The site posed a problem of mixed chemistry: a binder had to cover leucine, isoleucine and phenylalanine side chains while accommodating the glutamates and lysines beside them. It spanned helical and loop residues of a response regulator from Bacteroidota, and the binder was a nanobody (VHH). All structures and binding effects were computed, and none was measured.

Target sequence: MKQILVVDDEKLVREGIQEALADEGYAVYTASNGNEAIKALQVFVPDVIITDIIMPEADGIEVLLHAKKLQPKPRIIAISGGGRISANDHLATARKLGADVILTKPFSIETLLEAIEKQ

Starting nanobody, numbered sequentially along the chain: QVQLVESGGGLVQAGGSLRLSCAASERTSRFNAMGWFRQAPGKEREFVAAIGIISGSTDYADSVKGRFTISRDNNKNTISLQMNSLKPEDTAVYYCAALSFFGSPRPLENYDHWGQGTQVTVSS

Co-folded model of the target and the binder:
Amino acid sequence: MKQILVVDDEKLVREGIQEALADEGYAVYTASNGNEAIKALQVFVPDVIITDIIMPEADGIEVLLHAKKLQPKPRIIAISGGGRISANDHLATARKLGADVILTKPFSIETLLEAIEKQ
Amino acid sequence: QVQLVESGGGLVQAGGSLRLSCAASERTSRFNAMGWFRQAPGKEREFVAAIGIISGSTDYADSVKGRFTISRDNNKNTISLQMNSLKPEDTAVYYCAALSFFGSPRPLENYDHWGQGTQVTVSS
Repeated sequence: MKQILVVDDEKLVREGIQEALADEGYAVYTASNGNEAIKALQVFVPDVIITDIIMPEADGIEVLLHAKKLQPKPRIIAISGGGRISANDHLATARKLGADVILTKPFSIETLLEAIEKQ
Repeated sequence: QVQLVESGGGLVQAGGSLRLSCAASERTSRFNAMGWFRQAPGKEREFVAAIGIISGSTDYADSVKGRFTISRDNNKNTISLQMNSLKPEDTAVYYCAALSFFGSPRPLENYDHWGQGTQVTVSS
């Protein structure tokens, strides 16, 4: 059973993704901010991390940098809601730092499943 | 095409209560979230509340938190908004909306289905 960590500070988004992926047969864990995510990654290595790039505390870039050090390295899906800073600049930085897939909110379950399963 | 139909609007005195309902023409489980927006005369449509259809997680605008409660009826493909302690500034047309995608429930542009609205008027 593939283990997925979902990191998003918006409860409705985080829990919506969690429930949809659980319905698809994944073991889904959540974190509501980067600090929570980094603590979780100290005690288990997921197969996939889905993380929002822009969050109030430790941002998704810090989560990504921590995830890159894990062995085996999880698949990293970076997501962005657009926002306060150019989404293209944040997503380009995330890709340069090792994100495997970039998604812009809002996105469909089909798009998310493709991001998880491709490669 | 999905249709959303609001009901339960009306005139109420300040301090009173109303319960709005929104019926969907398809099973609500096809949506990730549903919610309520409102628009007062001369103002922009604003977020009121949302509920995650599967998870039941809720989100409320600060102006209504503690007074309004959004809920889902699993058997009837509806969501409801219980509005207590109503104030004249709550006077608006209330719109039901549905969001098929994963995204923030707050921006109105994320919602892909809308109802026609129901009038709520709160008198002094």

In the starting model, the binder's CDR3 laid Phe101 against target Pro106, Phe107 and Ser108. Binder Phe102 contacted target Gly16, Ile17, Ala20 and Phe107 through Ile109, with a backbone-to-backbone hydrogen bond to Phe107. CDR2 faced target Lys11, Glu15 and Glu19. This sequence was the initial working design.

The first variant had serine in place of Gly52 (CDR2) and glutamate in place of Phe102. It ranked far lower, and no reliable binding mode was found. Gly52 had only grazed target Leu12, whereas Phe102 had filled a largely nonpolar patch. Burying a carboxylate there was probably costly, although the two mutations were not separated.

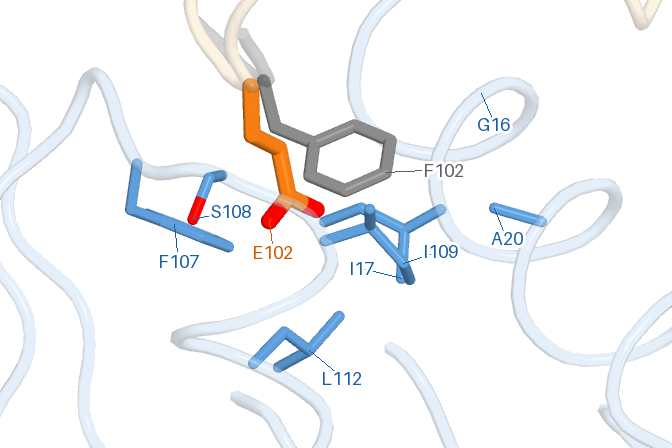
Glutamate in place of Phe102, overlaid on the earlier pose near target Ile17, Ala20 and Phe107, with the old side chain gray, the new one orange and target residues blue. Only one of the repeated predictions is pictured each time, with dashes for its possible hydrogen bonds; the description keeps to bonds found in a majority of the models.

Glycine in place of Ile54 (CDR2), with leucine in place of Phe102, was favored by the calculation and became the working design. Leu102 gave up target Ser108 and Ile109 but kept the rest of the patch and the backbone bond. Gly54 largely withdrew from target Glu19, and binder Ala33 left target Leu12. Binder Ser55, however, gained hydrogen bonds to target Glu15 and, through its backbone, to Glu19. Removing the branched side chain may have let CDR2 settle against these acids, but neither mutation could be credited alone.

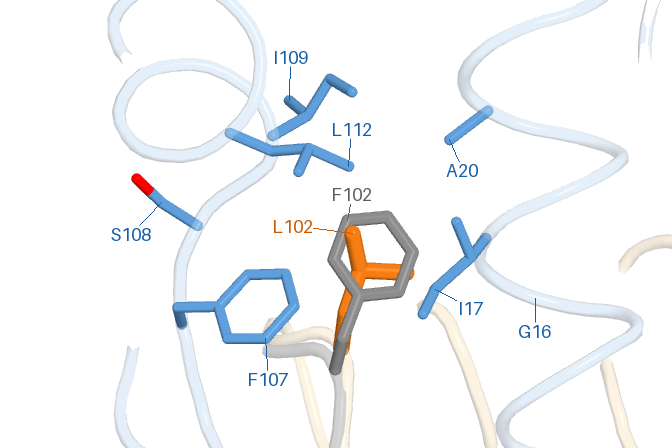
Leucine in place of Phe102, with target Gly16, Ile17, Ala20 and Phe107.

With histidine in place of both Gly54 and Ser104 (CDR3), the variant ranked far lower and could not be placed with confidence. Ser104 had hydrogen-bonded to target Glu10, and an imidazole may have been too large to reproduce that geometry. The effect of His54, near target Glu19, remained unknown.

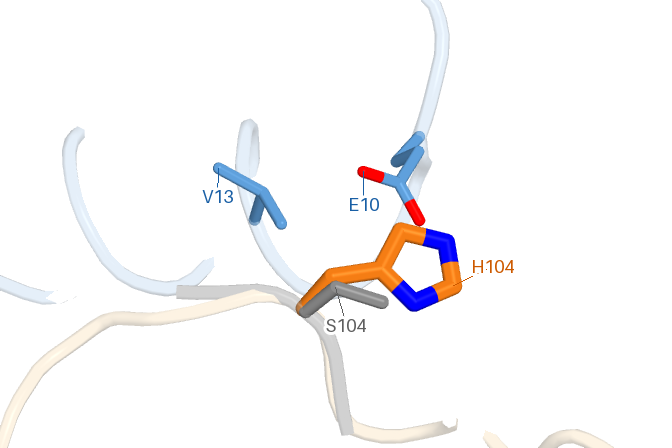
Histidine in place of Ser104, overlaid on the earlier pose beside target Glu10 and Val13.

The calculation strongly disfavored lysine in place of Ser57 (CDR2) combined with methionine in place of Phe101, and gave no dependable pose. Ser57 had hydrogen-bonded to target Glu15 while lying against target Lys11. A lysine could in principle pair with the acid, but it would also approach a like charge. Methionine, meanwhile, replaced the ring that had covered target Pro106 through Ser108.

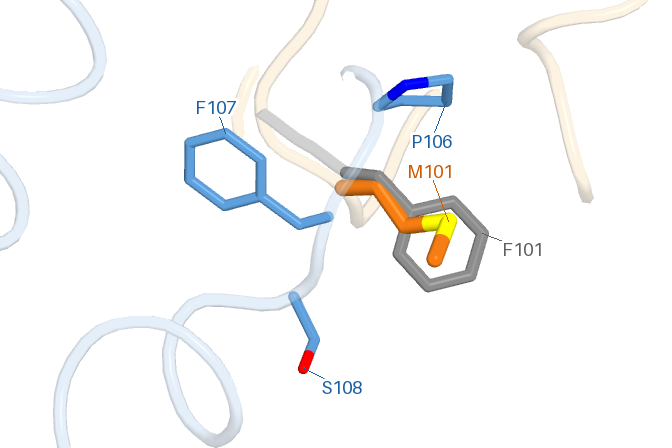
Methionine in place of Phe101, with target Pro106, Phe107 and Ser108.

Tyrosine in place of both Ala50 (CDR2) and Ser57 also ranked far lower, without a well-defined complex. Ala50 had sat at the edge of target Leu12, and Ser57 against target Lys11 and Glu15. Two aromatic rings in place of such small side chains may have crowded this face of the helix.

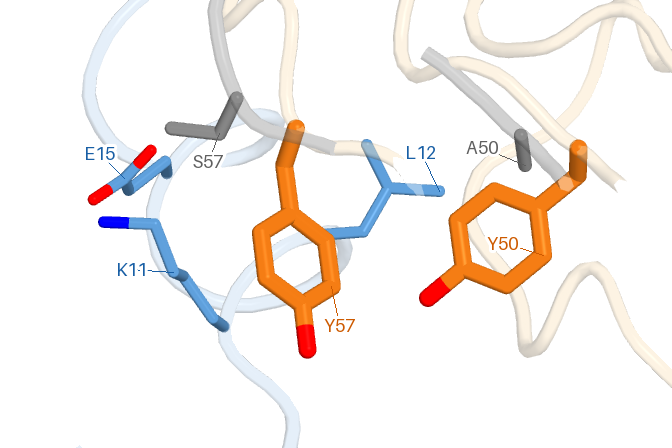
Tyrosines in place of Ala50 and Ser57, near target Lys11, Leu12 and Glu15.

A variant with serine in place of Arg30 (CDR1) and glutamate in place of Phe101 ranked higher and was carried forward as the working design. Neither residue at position 30 touched the target consistently, and Glu101 lay against target Pro106, Phe107 and Ser108 just as the ring had. Position 101 therefore did not appear to need an aromatic group. Both mutations made the binder more negative, but the contacts did not explain the gain.

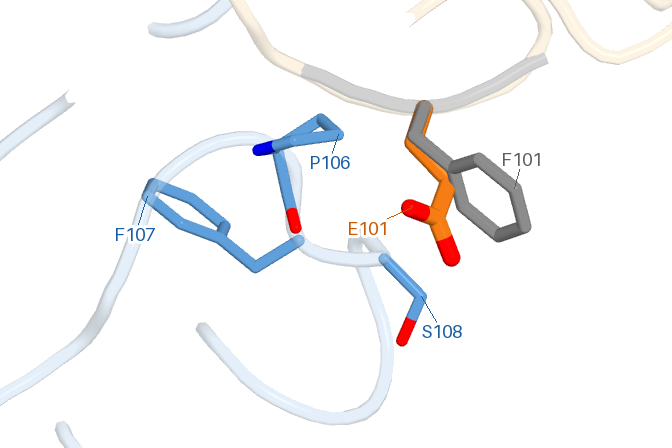
Glutamate in place of Phe101, against target Pro106, Phe107 and Ser108.

Arginine in place of Gly52, with tyrosine in place of Leu102, was strongly disfavored. Arg52 spread along the target helix from Leu12 to Glu19 and formed a salt bridge with the latter, while Tyr102 regained target Ser108 and Ile109. Binder Ser55, however, lost its packing against target Glu15 and its backbone bond to Glu19. The arginine may have displaced that arrangement, or the tyrosine hydroxyl may have suited the nonpolar patch poorly.

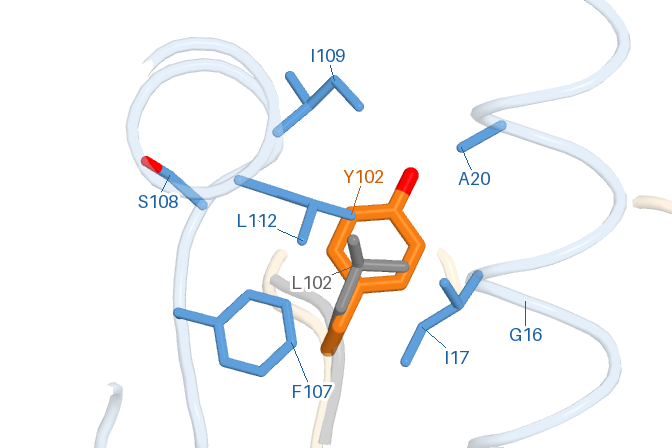
Tyrosine in place of Leu102, with target Ile17, Ala20, Phe107 and Ile109.

Placing tryptophan at both Asp59 (CDR2) and Gly103 (CDR3) gave a far lower rank and no credible binding mode. Asp59 had brushed target Leu12, and Gly103 had skimmed target Val13, Lys105 and Pro106. Such light contact need not mean free space, and an indole at position 103 may have had nowhere to go.

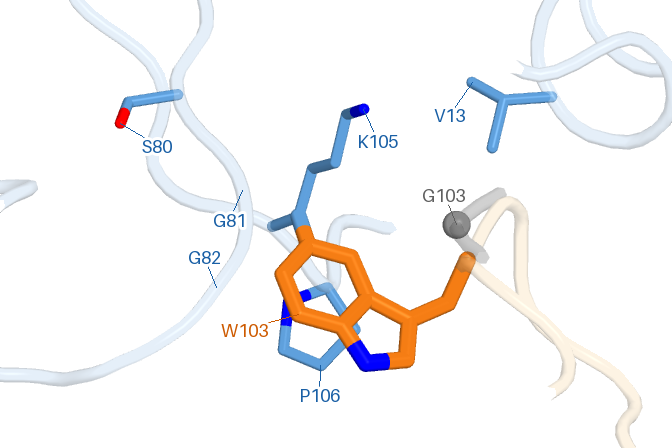
Tryptophan in place of Gly103, near target Val13, Lys105 and Pro106.

Threonine in place of Glu101, together with phenylalanine in place of Asn110 (CDR3), ranked far below the working design. The shorter Thr101 reached only target Phe107, releasing Pro106 and Ser108. Phe110 added target Lys105 to the Pro106 contact that asparagine had made, while binder Leu102 lost target Ala20. This pattern suggested that CDR3 had shifted out of its best fit.

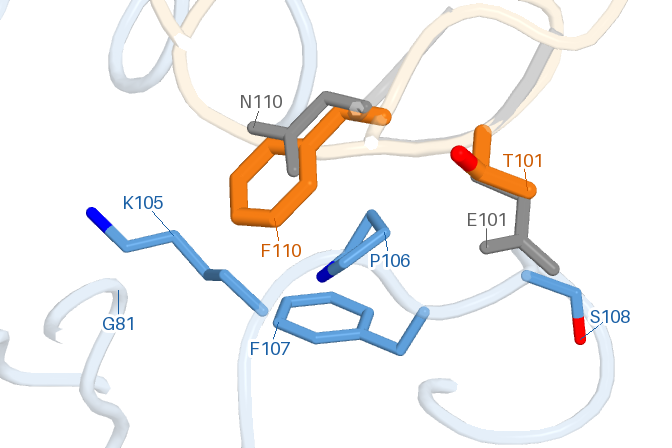
Threonine in place of Glu101 and phenylalanine in place of Asn110, near target Lys105 through Ser108.

Leucine in place of both Gly52 and Ser57 left the ranking essentially unchanged, and the working design was retained. Leu52 packed against target Leu12 and Glu15, Leu57 against Lys11 and Glu15, and binder Asp59 closed on Leu12. In exchange, the hydrogen bonds from binder positions 55 and 57 to Glu15 disappeared, and binder Leu102 left target Gly16. Nonpolar packing apparently offset the losses, so neither position strictly required a small residue.

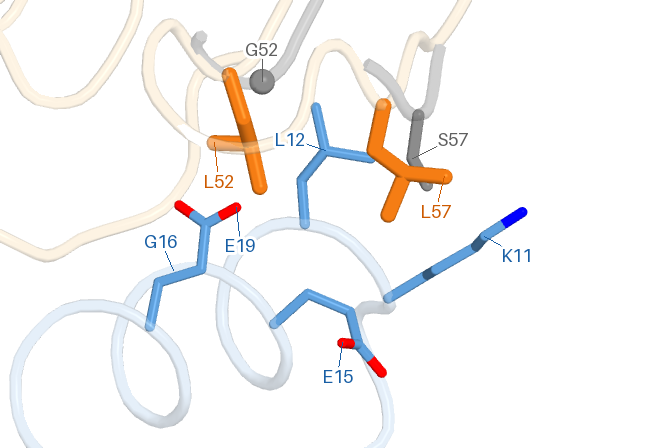
Leucines in place of Gly52 and Ser57, with target Lys11, Leu12 and Glu15.

The variant carrying leucine in place of Ile51 (CDR2) and threonine in place of Gly103 was heavily disfavored and had no reliable pose. Ile51 had been marginal to target Leu12. As with tryptophan, a side chain at position 103 may have collided with the target near Val13 and Pro106, or strained a turn that needed glycine. The accompanying mutation kept this uncertain.

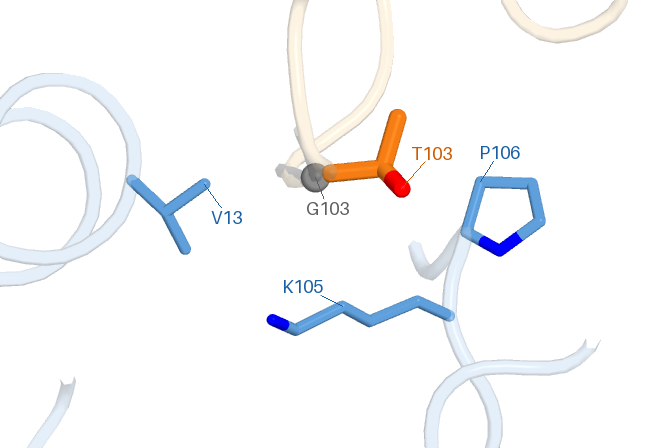
Threonine in place of Gly103, near target Val13, Lys105 and Pro106.

Leucine in place of Ile51, now paired with proline in place of Ser57, ranked far lower. Leu51 remained peripheral. Pro57 contacted target Lys11, Leu12 and Glu15 but could not donate serine's hydrogen bond. Binder Ser55 lost its Glu15 packing and its backbone bond to Glu19, and binder Leu102 lost target Ala20. Since Leu57 had been tolerated without the hydrogen bond, a distorted CDR2 backbone was a more plausible cause.

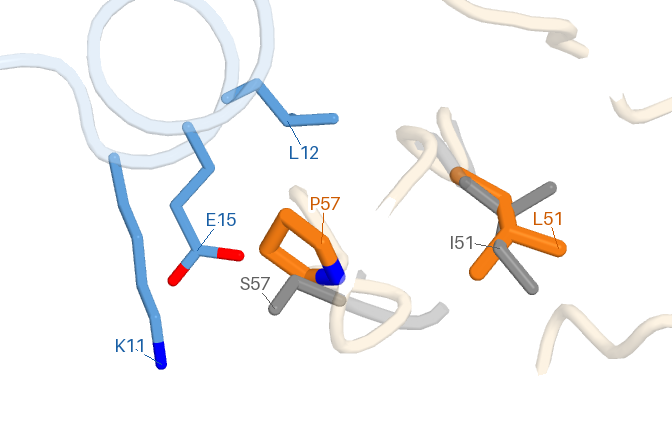
Leucine in place of Ile51 and proline in place of Ser57, with target Lys11, Leu12 and Glu15.

The calculation disfavored arginine in place of Glu101 with glycine in place of Ser104. Arg101 kept target Pro106 and Phe107 but not Ser108, and Gly104 had no hydroxyl to offer target Glu10. Binder Leu102 again lost target Ala20. The charge reversal, the missing hydrogen bond or both could have been responsible.

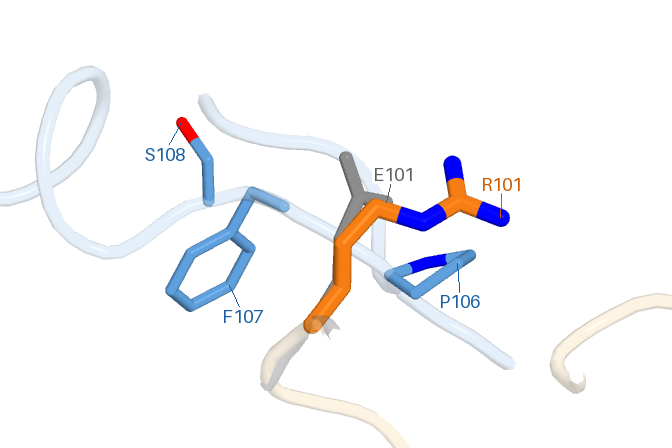
Arginine in place of Glu101, beside target Pro106, Phe107 and Ser108.

Arginine in place of Gly54, with alanine in place of Pro105 (CDR3), ranked about level with the working design and was not adopted. Arg54 lay along target Glu19 and formed a salt bridge with Asp23, whereas Ala105 gave up most of the proline's packing on target Leu12. A gain and a loss may have cancelled, or both may have been small.

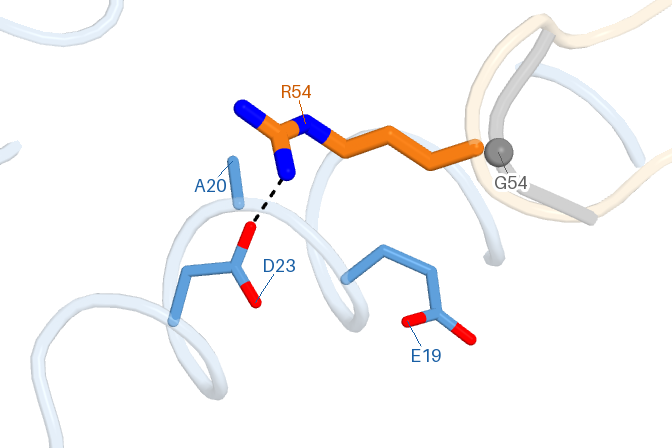
Arginine in place of Gly54, with target Glu19, Ala20 and Asp23.

A far lower rank followed from glycine in place of Ala50 and tyrosine in place of Gly52, and the complex was not confidently modelled. Both original residues had bordered target Leu12. Position 52 had accepted leucine, but a rigid ring may have fitted less well, and glycine at position 50 may have loosened the base of CDR2.

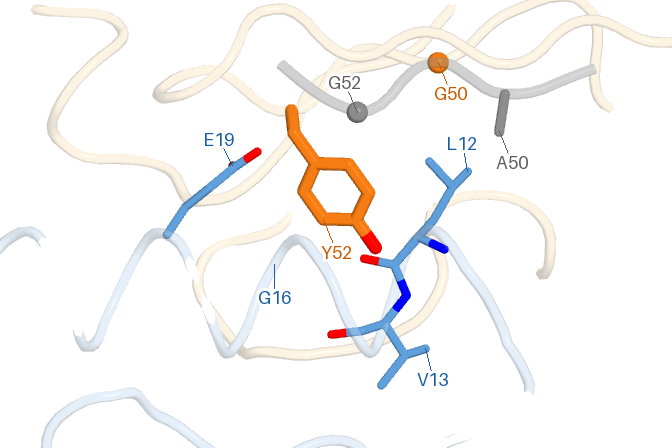
Glycine in place of Ala50 and tyrosine in place of Gly52, near target Leu12, Gly16 and Glu19.

Lysine in place of Ile51, with aspartate in place of Ser104, ranked lower. Lys51 stayed at the margin of target Leu12. Asp104 touched target Val13 and formed a salt bridge with Lys105, but it traded the hydrogen bond to Glu10 for a close approach to the like charges of Asp8 and Glu10. Binder Asp59 also neared Glu10, Ser55 lost its hydrogen bond to target Glu15, and Leu102 lost target Ala20. Repulsion probably outweighed the new ion pair.

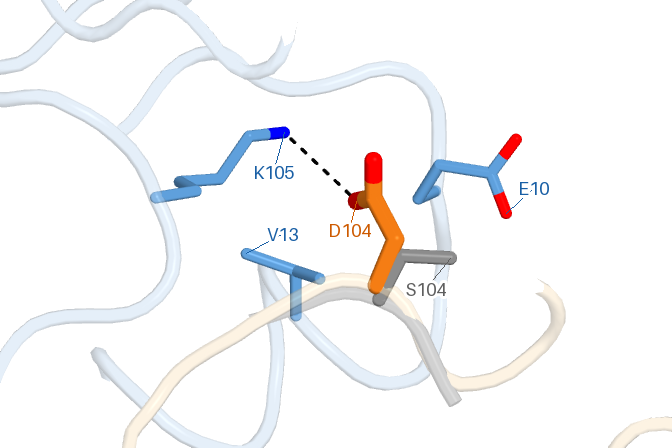
Aspartate in place of Ser104, among target Glu10, Val13 and Lys105.

The best design overall carried Ser30, Gly54, Glu101 and Leu102. It ranked far higher than the starting nanobody, and its interface was predicted with confidence.

Final sequence: QVQLVESGGGLVQAGGSLRLSCAASERTSSFNAMGWFRQAPGKEREFVAAIGIGSGSTDYADSVKGRFTISRDNNKNTISLQMNSLKPEDTAVYYCAALSELGSPRPLENYDHWGQGTQVTVSS

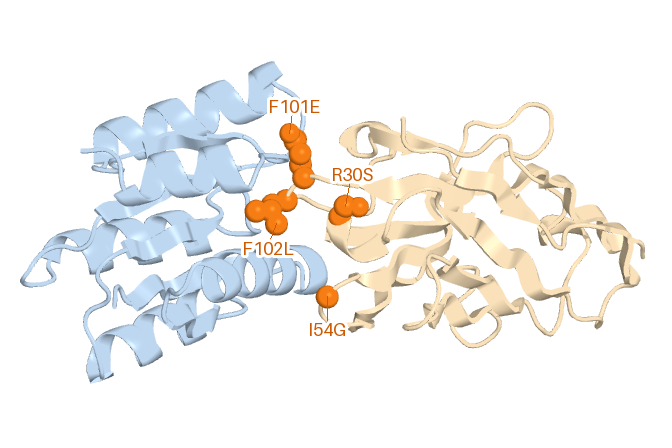
The final complex, with the target pale blue, the binder pale orange and the side chains that differ from the start shown as orange spheres.

Because mutations came in pairs, the preferences at individual positions remained inferences. The predictions favored a CDR3 anchored by a nonpolar residue at position 102, with leucine covering target Gly16, Ile17, Ala20 and Phe107 and bonding to the Phe107 backbone. Around it, they favored a side chain at 101 that spanned target Pro106 through Ser108, as glutamate did, glycine at 103, and a small neutral hydrogen-bond donor at 104 for target Glu10. Binder Pro105 and Asn110 supplied packing on target Leu12 and Pro106, respectively. In CDR2, the favored arrangement was Gly54 beside Ser55 and Ser57, with the serines bonding to target Glu15 and the Ser55 backbone to Glu19, although leucines at 52 and 57 served about as well.

The predictions argued against variants with a charge or tyrosine at 102, a side chain at 103, an acid at 104, proline or lysine at 57, or aromatic rings at 50, 52 or 57. No variant that added a salt bridge ranked higher, so this target appeared to reward a close fit and well-placed hydrogen bonds more than extra bulk or ion pairs.